The site considered here, on a branched-chain amino acid transporter ATP-binding protein from Betaproteobacteria, poses a problem of mixed chemistry. Its helices and loops present aliphatic and aromatic side chains alongside acidic and other polar groups, and a binder must cover the former without stranding the latter away from water. The starting design is a 63-residue minibinder that meets this surface with two helices.

Target sequence: MSTNDVLLHATQISRHYGDFIALHNVDLSVSRGEFVSVVGPNGAGKTTLVNVLTGLHQPTTGHVNFDGANIAGVGAVDLATRGLARAFQLTSIFPELTVRETIAVSACSYLNQRWNGFGHLFGSRKINDIVVRTADAFGLSPWLDTKGGSLPHGRRKLLDVASAFALHPKVMLLDEPTAGVSTADKHGVMETLLRAAKHMGIEAIMLVEHDMDLVSRYSTRIVAMQGGKKIADLPRDEFFANEEVVSIVVGKGAH

Starting binder sequence: MTEKQLELFLDLVREALKSLAYILENIDDEDERKYSLTLFEGAVLVLFDRFIREVEEEEEEEE

Backbone model:
């Protein structure tokens, strides 16, 4: 049953790499207000799912609708400008850019100013406004002129996410946004991300996460993947009440 | 162009080349690499803006 609240809808998507089936007939929808965590053992298809949903990879079969429109043949760059975005590791690719400059890279793509001229980029009121507002939302304003690659790991993760927010997305898909962050700092990073998402009007978030403490604390809904298939799709409390599903997701990797 | 301005320009070229090398060496997925190269175009504009801004600041100090 389609509603006006459904922002992203995948129907029977599969993804093949030769004879290997990375996704097998996955059905999934993401609605306004949801924070969906995708969990499962390594090799379950989680990253492939994010890549297909964000248009980075095309599904082999099935289709994806974003904001009511089929995204077949629409590439990830174009989808990001339409409001369906994912974060990339800009601080790894461009470690010598400042925080200000890192956010500006995404804003340039949003305003289609790639080869627009050699005038003052930060003299543009529109780009500067985007940079300032994004930095403020993520608590990065004190470090605007600091090199992004020199930031502590948690702050670098926030900067990578913040750069994707400069595209003004409706839906964000994130792949392990707290990976490599200390246990003590993970909650702060997640809370900053969620506060920024609310402030900037992000309508839904889907993220791949392996830390079940974070999943239990922040998710509204949990999707479990195994062997390229969706094996569960439940509200948070109902998911954790299902001991069998939880053990498949968490315990299988112990061996 | 002053010697200082030339050194700054060469430093920015080196930054750009390191980032390009990172993309080509570390991003194996063709679609992800294409997206990263699109961002690289934006990064070149950002680096050029930094150069122009610093050149203008240096010329103001000489006045």
């Amino acid at each position: 049953m389609s509603t006006n609240d459904v922002l992203l809808h995948a129907t029977q998507i599969s993804r093949h790499y030769g004879d290997f089936i990375a996704l097998h007939n996955v059905d999934l929808s993401v609605s306004r207000g949801e924070f969906v965590s995708v969990v499962g053992p390594n090799g379950a298809g989680k990253t492939t799912l994010v890549n297909v949903l964000t248009g980075l990879h095309q599904p082999t079969t099935g289709h994806v609708n974003f904001d009511g429109a089929n995204i077949a043949g629409v590439g990830a760059v174009d989808l990001a400008t339409r409001g369906l975005a994912r974060a990339f590791q800009l601080t790894s690719i461009f470690p010598e850019l400042t925080v200000r400059e890192t956010i500006a890279v995404s804003a340039c793509s949003y305003l289609n100013q790639r080869w627009n001229g050699f005038g003052h980029l930060f003299g543009s009121r529109k780009i500067n406004d985007i940079v300032v507002r994004t930095a403020d939302a993520f608590g990065l304003s004190p470090w605007l002129d600091t090199k992004g690659g020199s930031l502590p790991h948690g702050r670098r993760k926030l900067l990578d996410v913040a750069s994707a927010f400069a595209l003004h997305p409706k839906v964000m898909l994130l792949d392990e946004p707290t990976a490599g962050v200390s246990t003590a700092d993970k909650h702060g990073v997640m809370e900053t991300l969620l506060r920024a998402a609310k402030h900037m009007g992000i309508e839904a978030i889907m993220l791949v996460e392996h830390d079940m403490d974070l999943v239990s604390r922040y998710s509204t809904r949990i999707v479990a993947m195994q062997g390229g298939k969706k094996i569960a799709d439940l509200p948070r409390d109902e998911f954790f009440a299902n001991e069998e599903v939880v053990s498949i997701v968490v315990g299988k990797g112990a061996h | 162009m002053t010697e200082k301005q030339l050194e700054l320009f060469l430093d920015l070229v080196r930054e750009a080349l390191k980032s390009l090398a990172y993309i080509l060496e570390n991003i194996d997925d063709e679609d992800e690499r294409k997206y990263s190269l699109t961002l690289f175009e934006g990064a070149v504009l950002v680096l050029f803006d930094r150069f122009i801004r610093e050149v203008e600041e240096e010329e103001e100090e000489e006045e």

All structures and effects on binding are computed, not measured. Each variant is made from, and compared with, the running best, which is initially the starting design.

## Position 18

The first variant has arginine in place of Lys18, a residue of the binder's first helix with no stable target contact. Predicted affinity is essentially unchanged, and the change is not kept. The arginine only grazes the target's Glu96, probably too lightly for the opposite charges to matter.

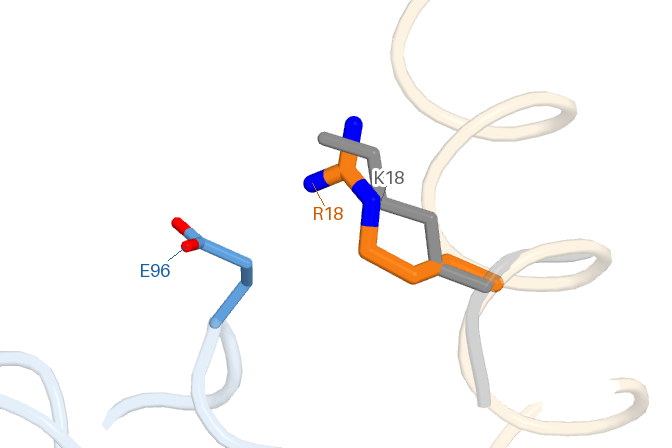
Arginine in place of Lys18 near the target's Glu96, with the old side chain gray, the new one orange and target residues blue. Throughout, dashed lines are the polar contacts of just the one model drawn; the text follows the consensus of the predictions, so the two can differ.

## Positions 41 and 43

On the second helix, alanine in place of Glu41 accompanies leucine in place of Ala43. Glu41 has no lasting partner, while Ala43 rests against the target's Phe94. Predicted affinity falls sharply. Ala41 makes no contact, and although Leu43 reaches the target's Phe94 and Leu97, the binder's Ser19 and Leu39 lose some packing. The leucine may wedge the surfaces apart, but neither change is tested alone.

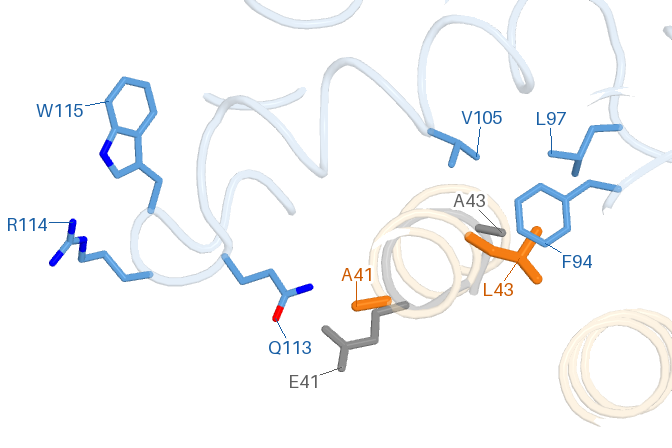
Leucine in place of Ala43 and alanine in place of Glu41, with target residues including Phe94, Leu97 and Val105.

## Positions 15 and 40

This variant combines lysine in place of Glu15, which lies against the target's like-charged Glu96, with alanine in place of Phe40, which contacts the target's Phe94. The pair is predicted to weaken binding. Both new residues keep those partners, but the binder's Leu39 leaves the target's Leu90. Losing the aromatic ring may cost more than relieving the repulsion returns.

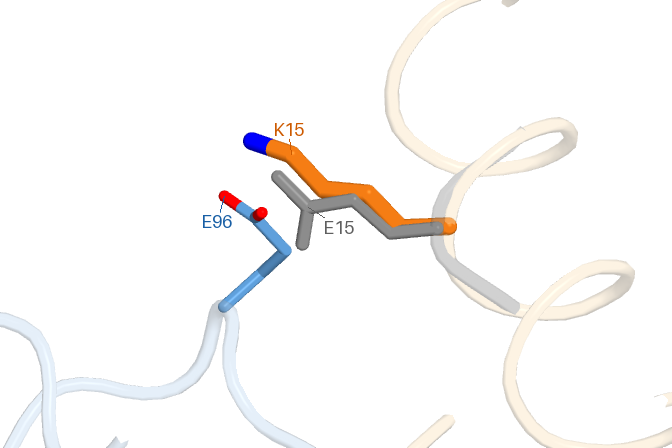
Lysine in place of Glu15, beside the target's Glu96.

## Position 35

Alanine in place of Tyr35 removes a ring that lies against the target's Ala76, Val77 and Phe88. Predicted affinity increases, and this variant becomes the running best. Ala35 retains only Phe88, while the binder's Leu39 trades the target's Leu90 and Val105 for Val77. The charge of the binder's Glu15 also no longer sits close to the target's Glu96. The smaller residue plausibly lets the helices settle more comfortably.

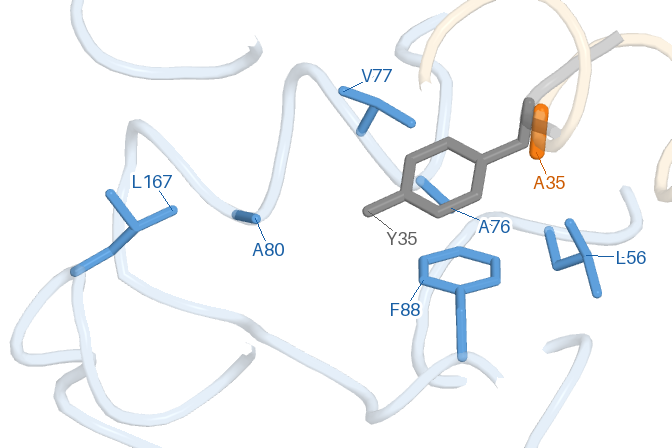
Alanine in place of Tyr35, with the target's Ala76, Val77 and Phe88.

## Position 63

Glutamine in place of Glu63 neutralizes the binder's last side chain, which has no regular target partner. Predicted affinity holds level. The glutamine is equally unengaged, consistent with a position outside the interface.

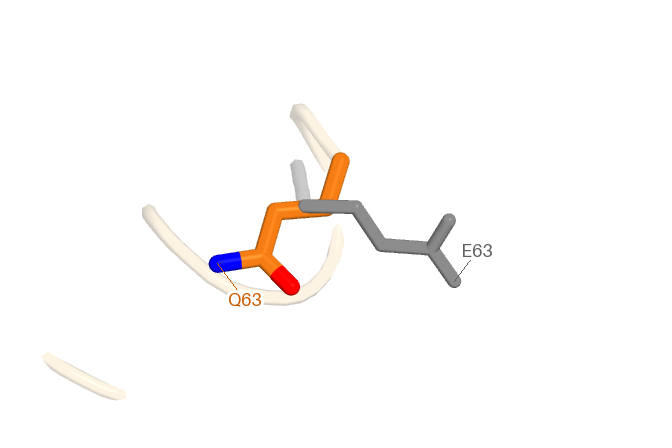
Glutamine in place of Glu63, with no target residue near enough to draw.

## Positions 19 and 29

Isoleucine in place of Ser19 is paired with glutamine in place of Asp29. Ser19 hydrogen-bonds to the backbone of the target's Ile93 and touches its Phe94, while Asp29 hydrogen-bonds to its His57. The variant is expected to reduce affinity greatly. The new side chains still touch Phe94 and His57, but both hydrogen bonds disappear, and the binder's Phe40 leaves Phe94. The lost bonds are a likely cause, in unknown proportions.

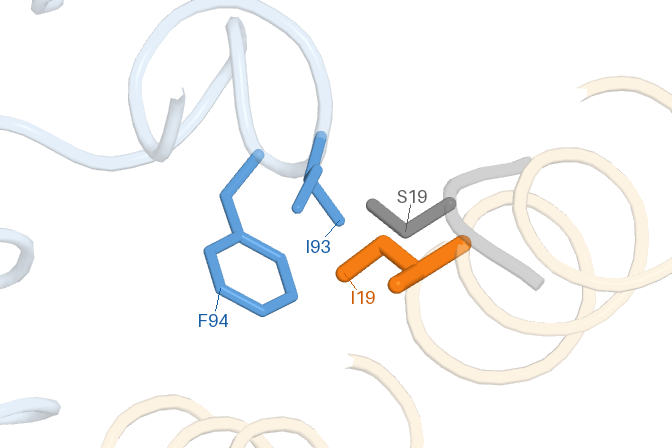
Isoleucine in place of Ser19, with the target's Ile93 and Phe94.

## Position 50

Histidine in place of Arg50 alters the residue that forms a salt bridge with the target's Glu101. Predicted affinity decreases steeply. Histidine offers Glu101 only a hydrogen bond, and the binder's Glu15 again nears the charge of the target's Glu96. A shorter, mostly neutral side chain appears unable to stand in for the cation.

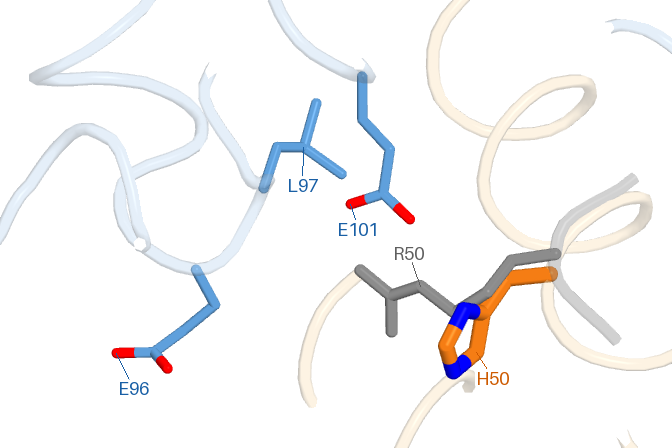
Histidine in place of Arg50, with the target's Glu96, Leu97 and Glu101.

## Position 39

Valine in place of Leu39 shortens a side chain nestled among the target's Val77, Phe88 and Tyr110. This is predicted to diminish binding. Only the Phe88 contact survives, suggesting that valine lacks the reach to fill this hydrophobic patch.

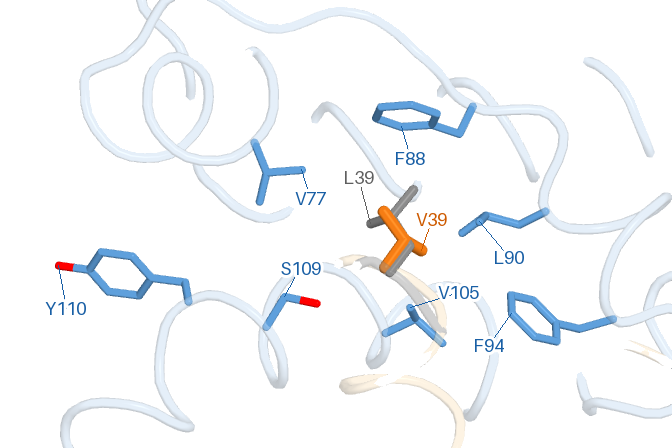
Valine in place of Leu39, among target residues including Val77, Phe88 and Tyr110.

## Position 50 revisited

The next variant has asparagine in place of Arg50, the salt-bridge partner of the target's Glu101. Predicted affinity falls far below that of the running best. Asparagine touches and hydrogen-bonds to Glu101, while the binder's Glu15 again approaches the charge of the target's Glu96. As with histidine, a hydrogen bond seems a poor substitute for arginine's charge and length.

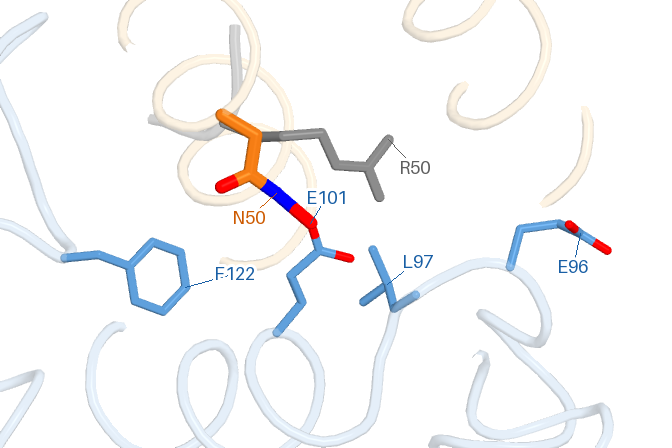
Asparagine in place of Arg50, with the target's Glu96, Leu97, Glu101 and Phe122.

## Position 49

Methionine in place of Asp49 puts a nonpolar chain where an acid leans on the target's Phe122. Predicted affinity scarcely moves, so aspartate stays. Both the methionine and the binder's Leu45 now touch the target's Leu121, apparently exchanging one contact for others of similar worth.

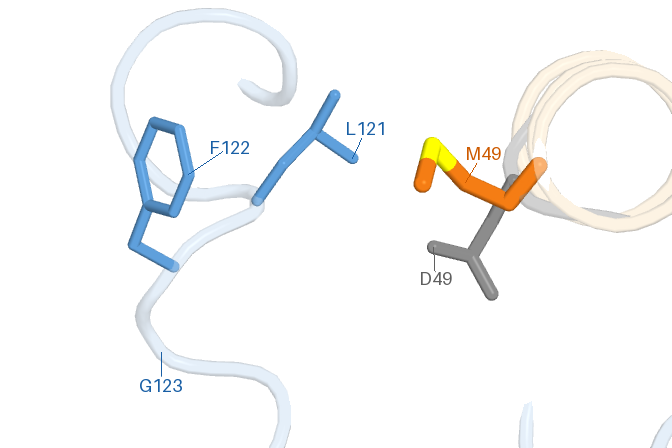
Methionine in place of Asp49, with the target's Leu121, Phe122 and Gly123.

## Positions 31 and 40

Here glycine in place of Asp31, which touches the target's His57, comes with threonine in place of Phe40, which touches its Phe94. Binding is predicted to stay about the same, and the pair is not adopted. Gly31 merely brushes the target's Leu56, while Thr40 keeps Phe94. The ring may be dispensable, although the two changes could be offsetting each other.

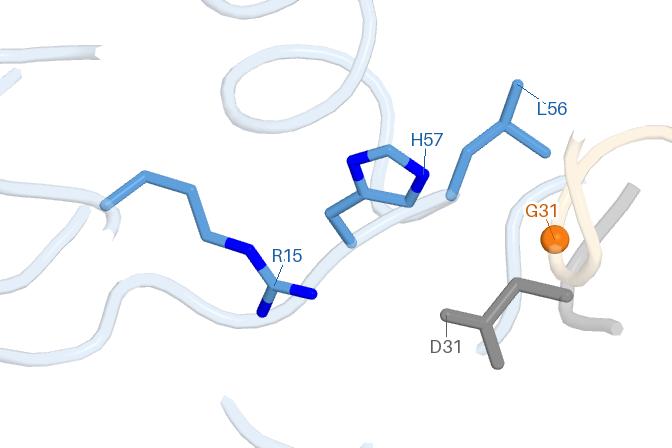
Glycine in place of Asp31, with the target's Arg15, Leu56 and His57.

## Position 49 revisited

Serine in place of Asp49 shrinks the side chain beside the target's Phe122. There is no appreciable shift in predicted affinity. Serine makes no persistent contact, which, together with the methionine result, suggests that this position contributes little.

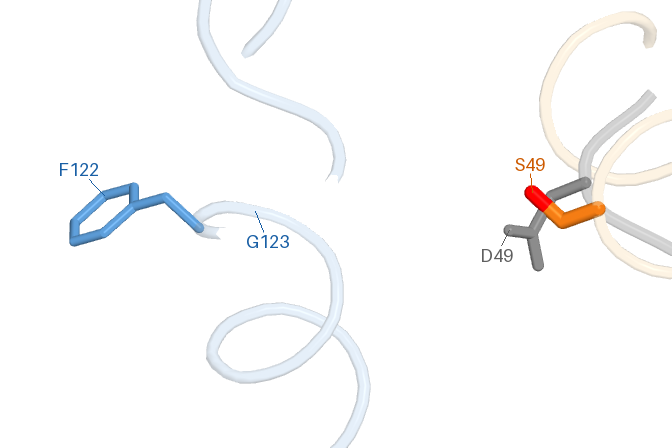
Serine in place of Asp49, with the target's Phe122 and Gly123.

## Position 39 revisited

Isoleucine in place of Leu39 moves the branch point of the side chain that meets the target's Val77, Phe88 and Tyr110. Predicted affinity remains similar, and leucine is retained. Isoleucine contacts the target's Val77, Phe88, Leu90 and Phe94. Set beside valine, it implies that nonpolar bulk matters more here than exact shape.

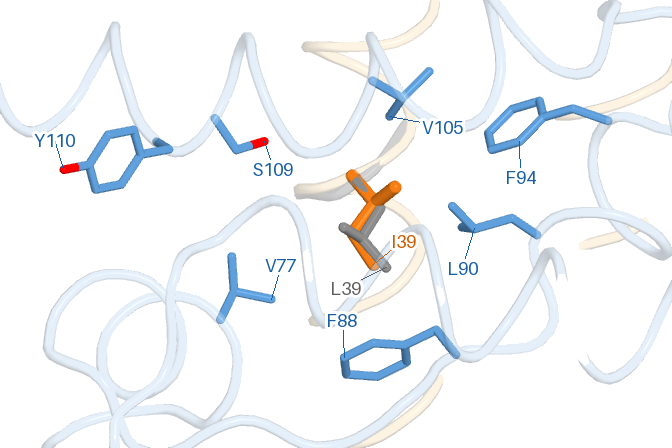
Isoleucine in place of Leu39, among target residues including Val77, Phe88, Leu90 and Phe94.

## Positions 15 and 23

Aspartate in place of Glu15 and threonine in place of Ile23 shorten residues that lie against the target's Glu96 and Ile93, respectively. Together they are predicted to weaken binding severely. Neither new residue holds a target contact, and the binder's Asp29 loses its packing against the target's His57. The first helix probably loses much of its grip, though the two effects cannot be separated.

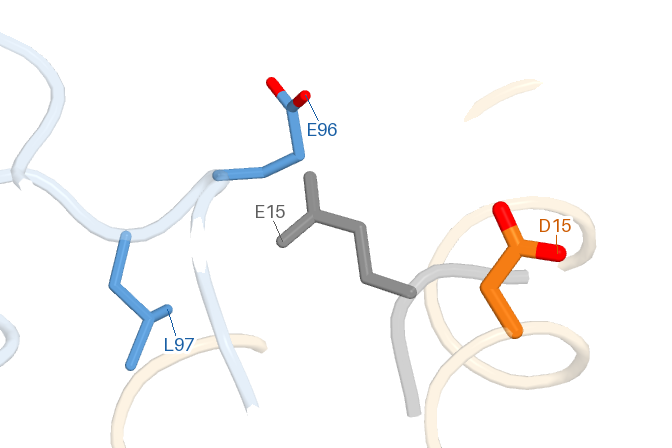
Aspartate in place of Glu15, with the target's Glu96 and Leu97.

## Positions 31 and 42

Glycine in place of Asp31 is now joined by serine in place of Gly42. Asp31 touches the target's His57, and Gly42 only skims its Val105, Cys108 and Ser109. Predicted affinity rises, and both changes enter the running best. Gly31 lightly meets the target's Leu56, whereas Ser42 fits against Val105 and Cys108 and hydrogen-bonds to Ser109. The binder's Leu39 also regains Val105. A hydroxyl filling a small gap is an attractive explanation, but no variant isolates it from the glycine.

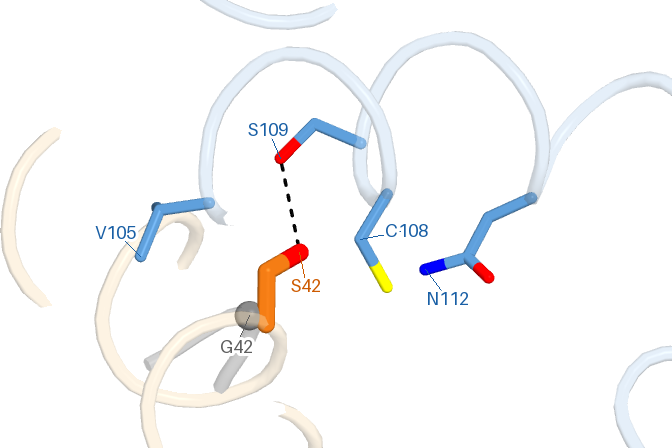
Serine in place of Gly42, with the target's Val105, Cys108, Ser109 and Asn112.

## Positions 18 and 45

Arginine in place of Lys18, which has no stable partner, is combined with isoleucine in place of Leu45, which contacts the target's Cys108 and Phe122. Predicted affinity is little altered, and the running best stands. Arg18 stays unengaged and Ile45 keeps only Cys108, so the Phe122 contact may be of minor value.

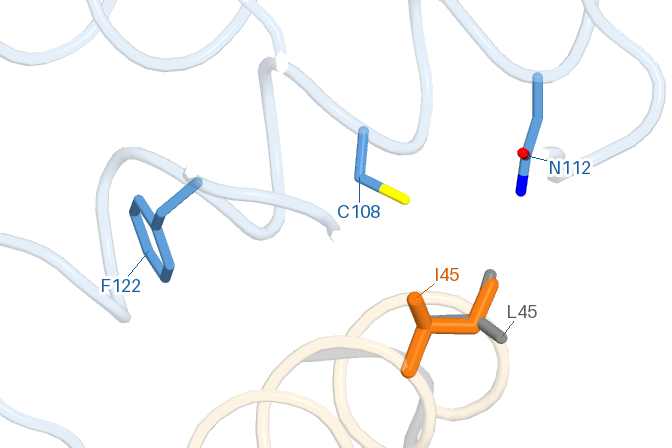
Isoleucine in place of Leu45, with the target's Cys108, Asn112 and Phe122.

## The resulting interface

The best design overall, predicted to bind more strongly than the start, carries glycine in place of Asp31, alanine in place of Tyr35 and serine in place of Gly42.

Final binder sequence: MTEKQLELFLDLVREALKSLAYILENIDDEGERKASLTLFESAVLVLFDRFIREVEEEEEEEE

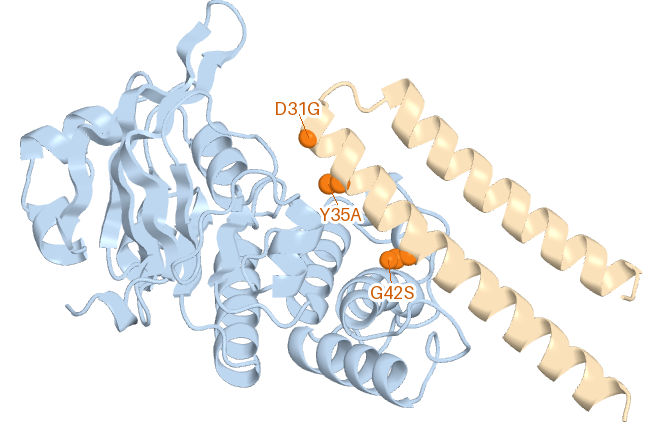
The final complex, with the target pale blue, the binder pale orange and the side chains that differ from the start as orange spheres.

The predictions favor a nonpolar core on the binder's second helix. Leucine or isoleucine at position 39 covers the target's Val77 and Phe88, supported by the binder's Thr38, Phe40, Val46 and Leu47. Small residues suit the spaces between: alanine at 35 and, on the evidence of paired changes, serine at 42 and alanine at 43.

Around this core, they favor arginine at 50 for the salt bridge with the target's Glu101. Paired changes also support keeping the hydrogen bonds of the binder's Ser19 and Asp29 and the reach of its Glu15 and Ile23. Binder positions 18, 45, 49 and 63 tolerate the changes tried. The predictions disfavor a shorter, neutral residue at 50 and valine at 39 and, less certainly, added bulk at 19, 29 or 43 and shorter side chains at 15 and 23.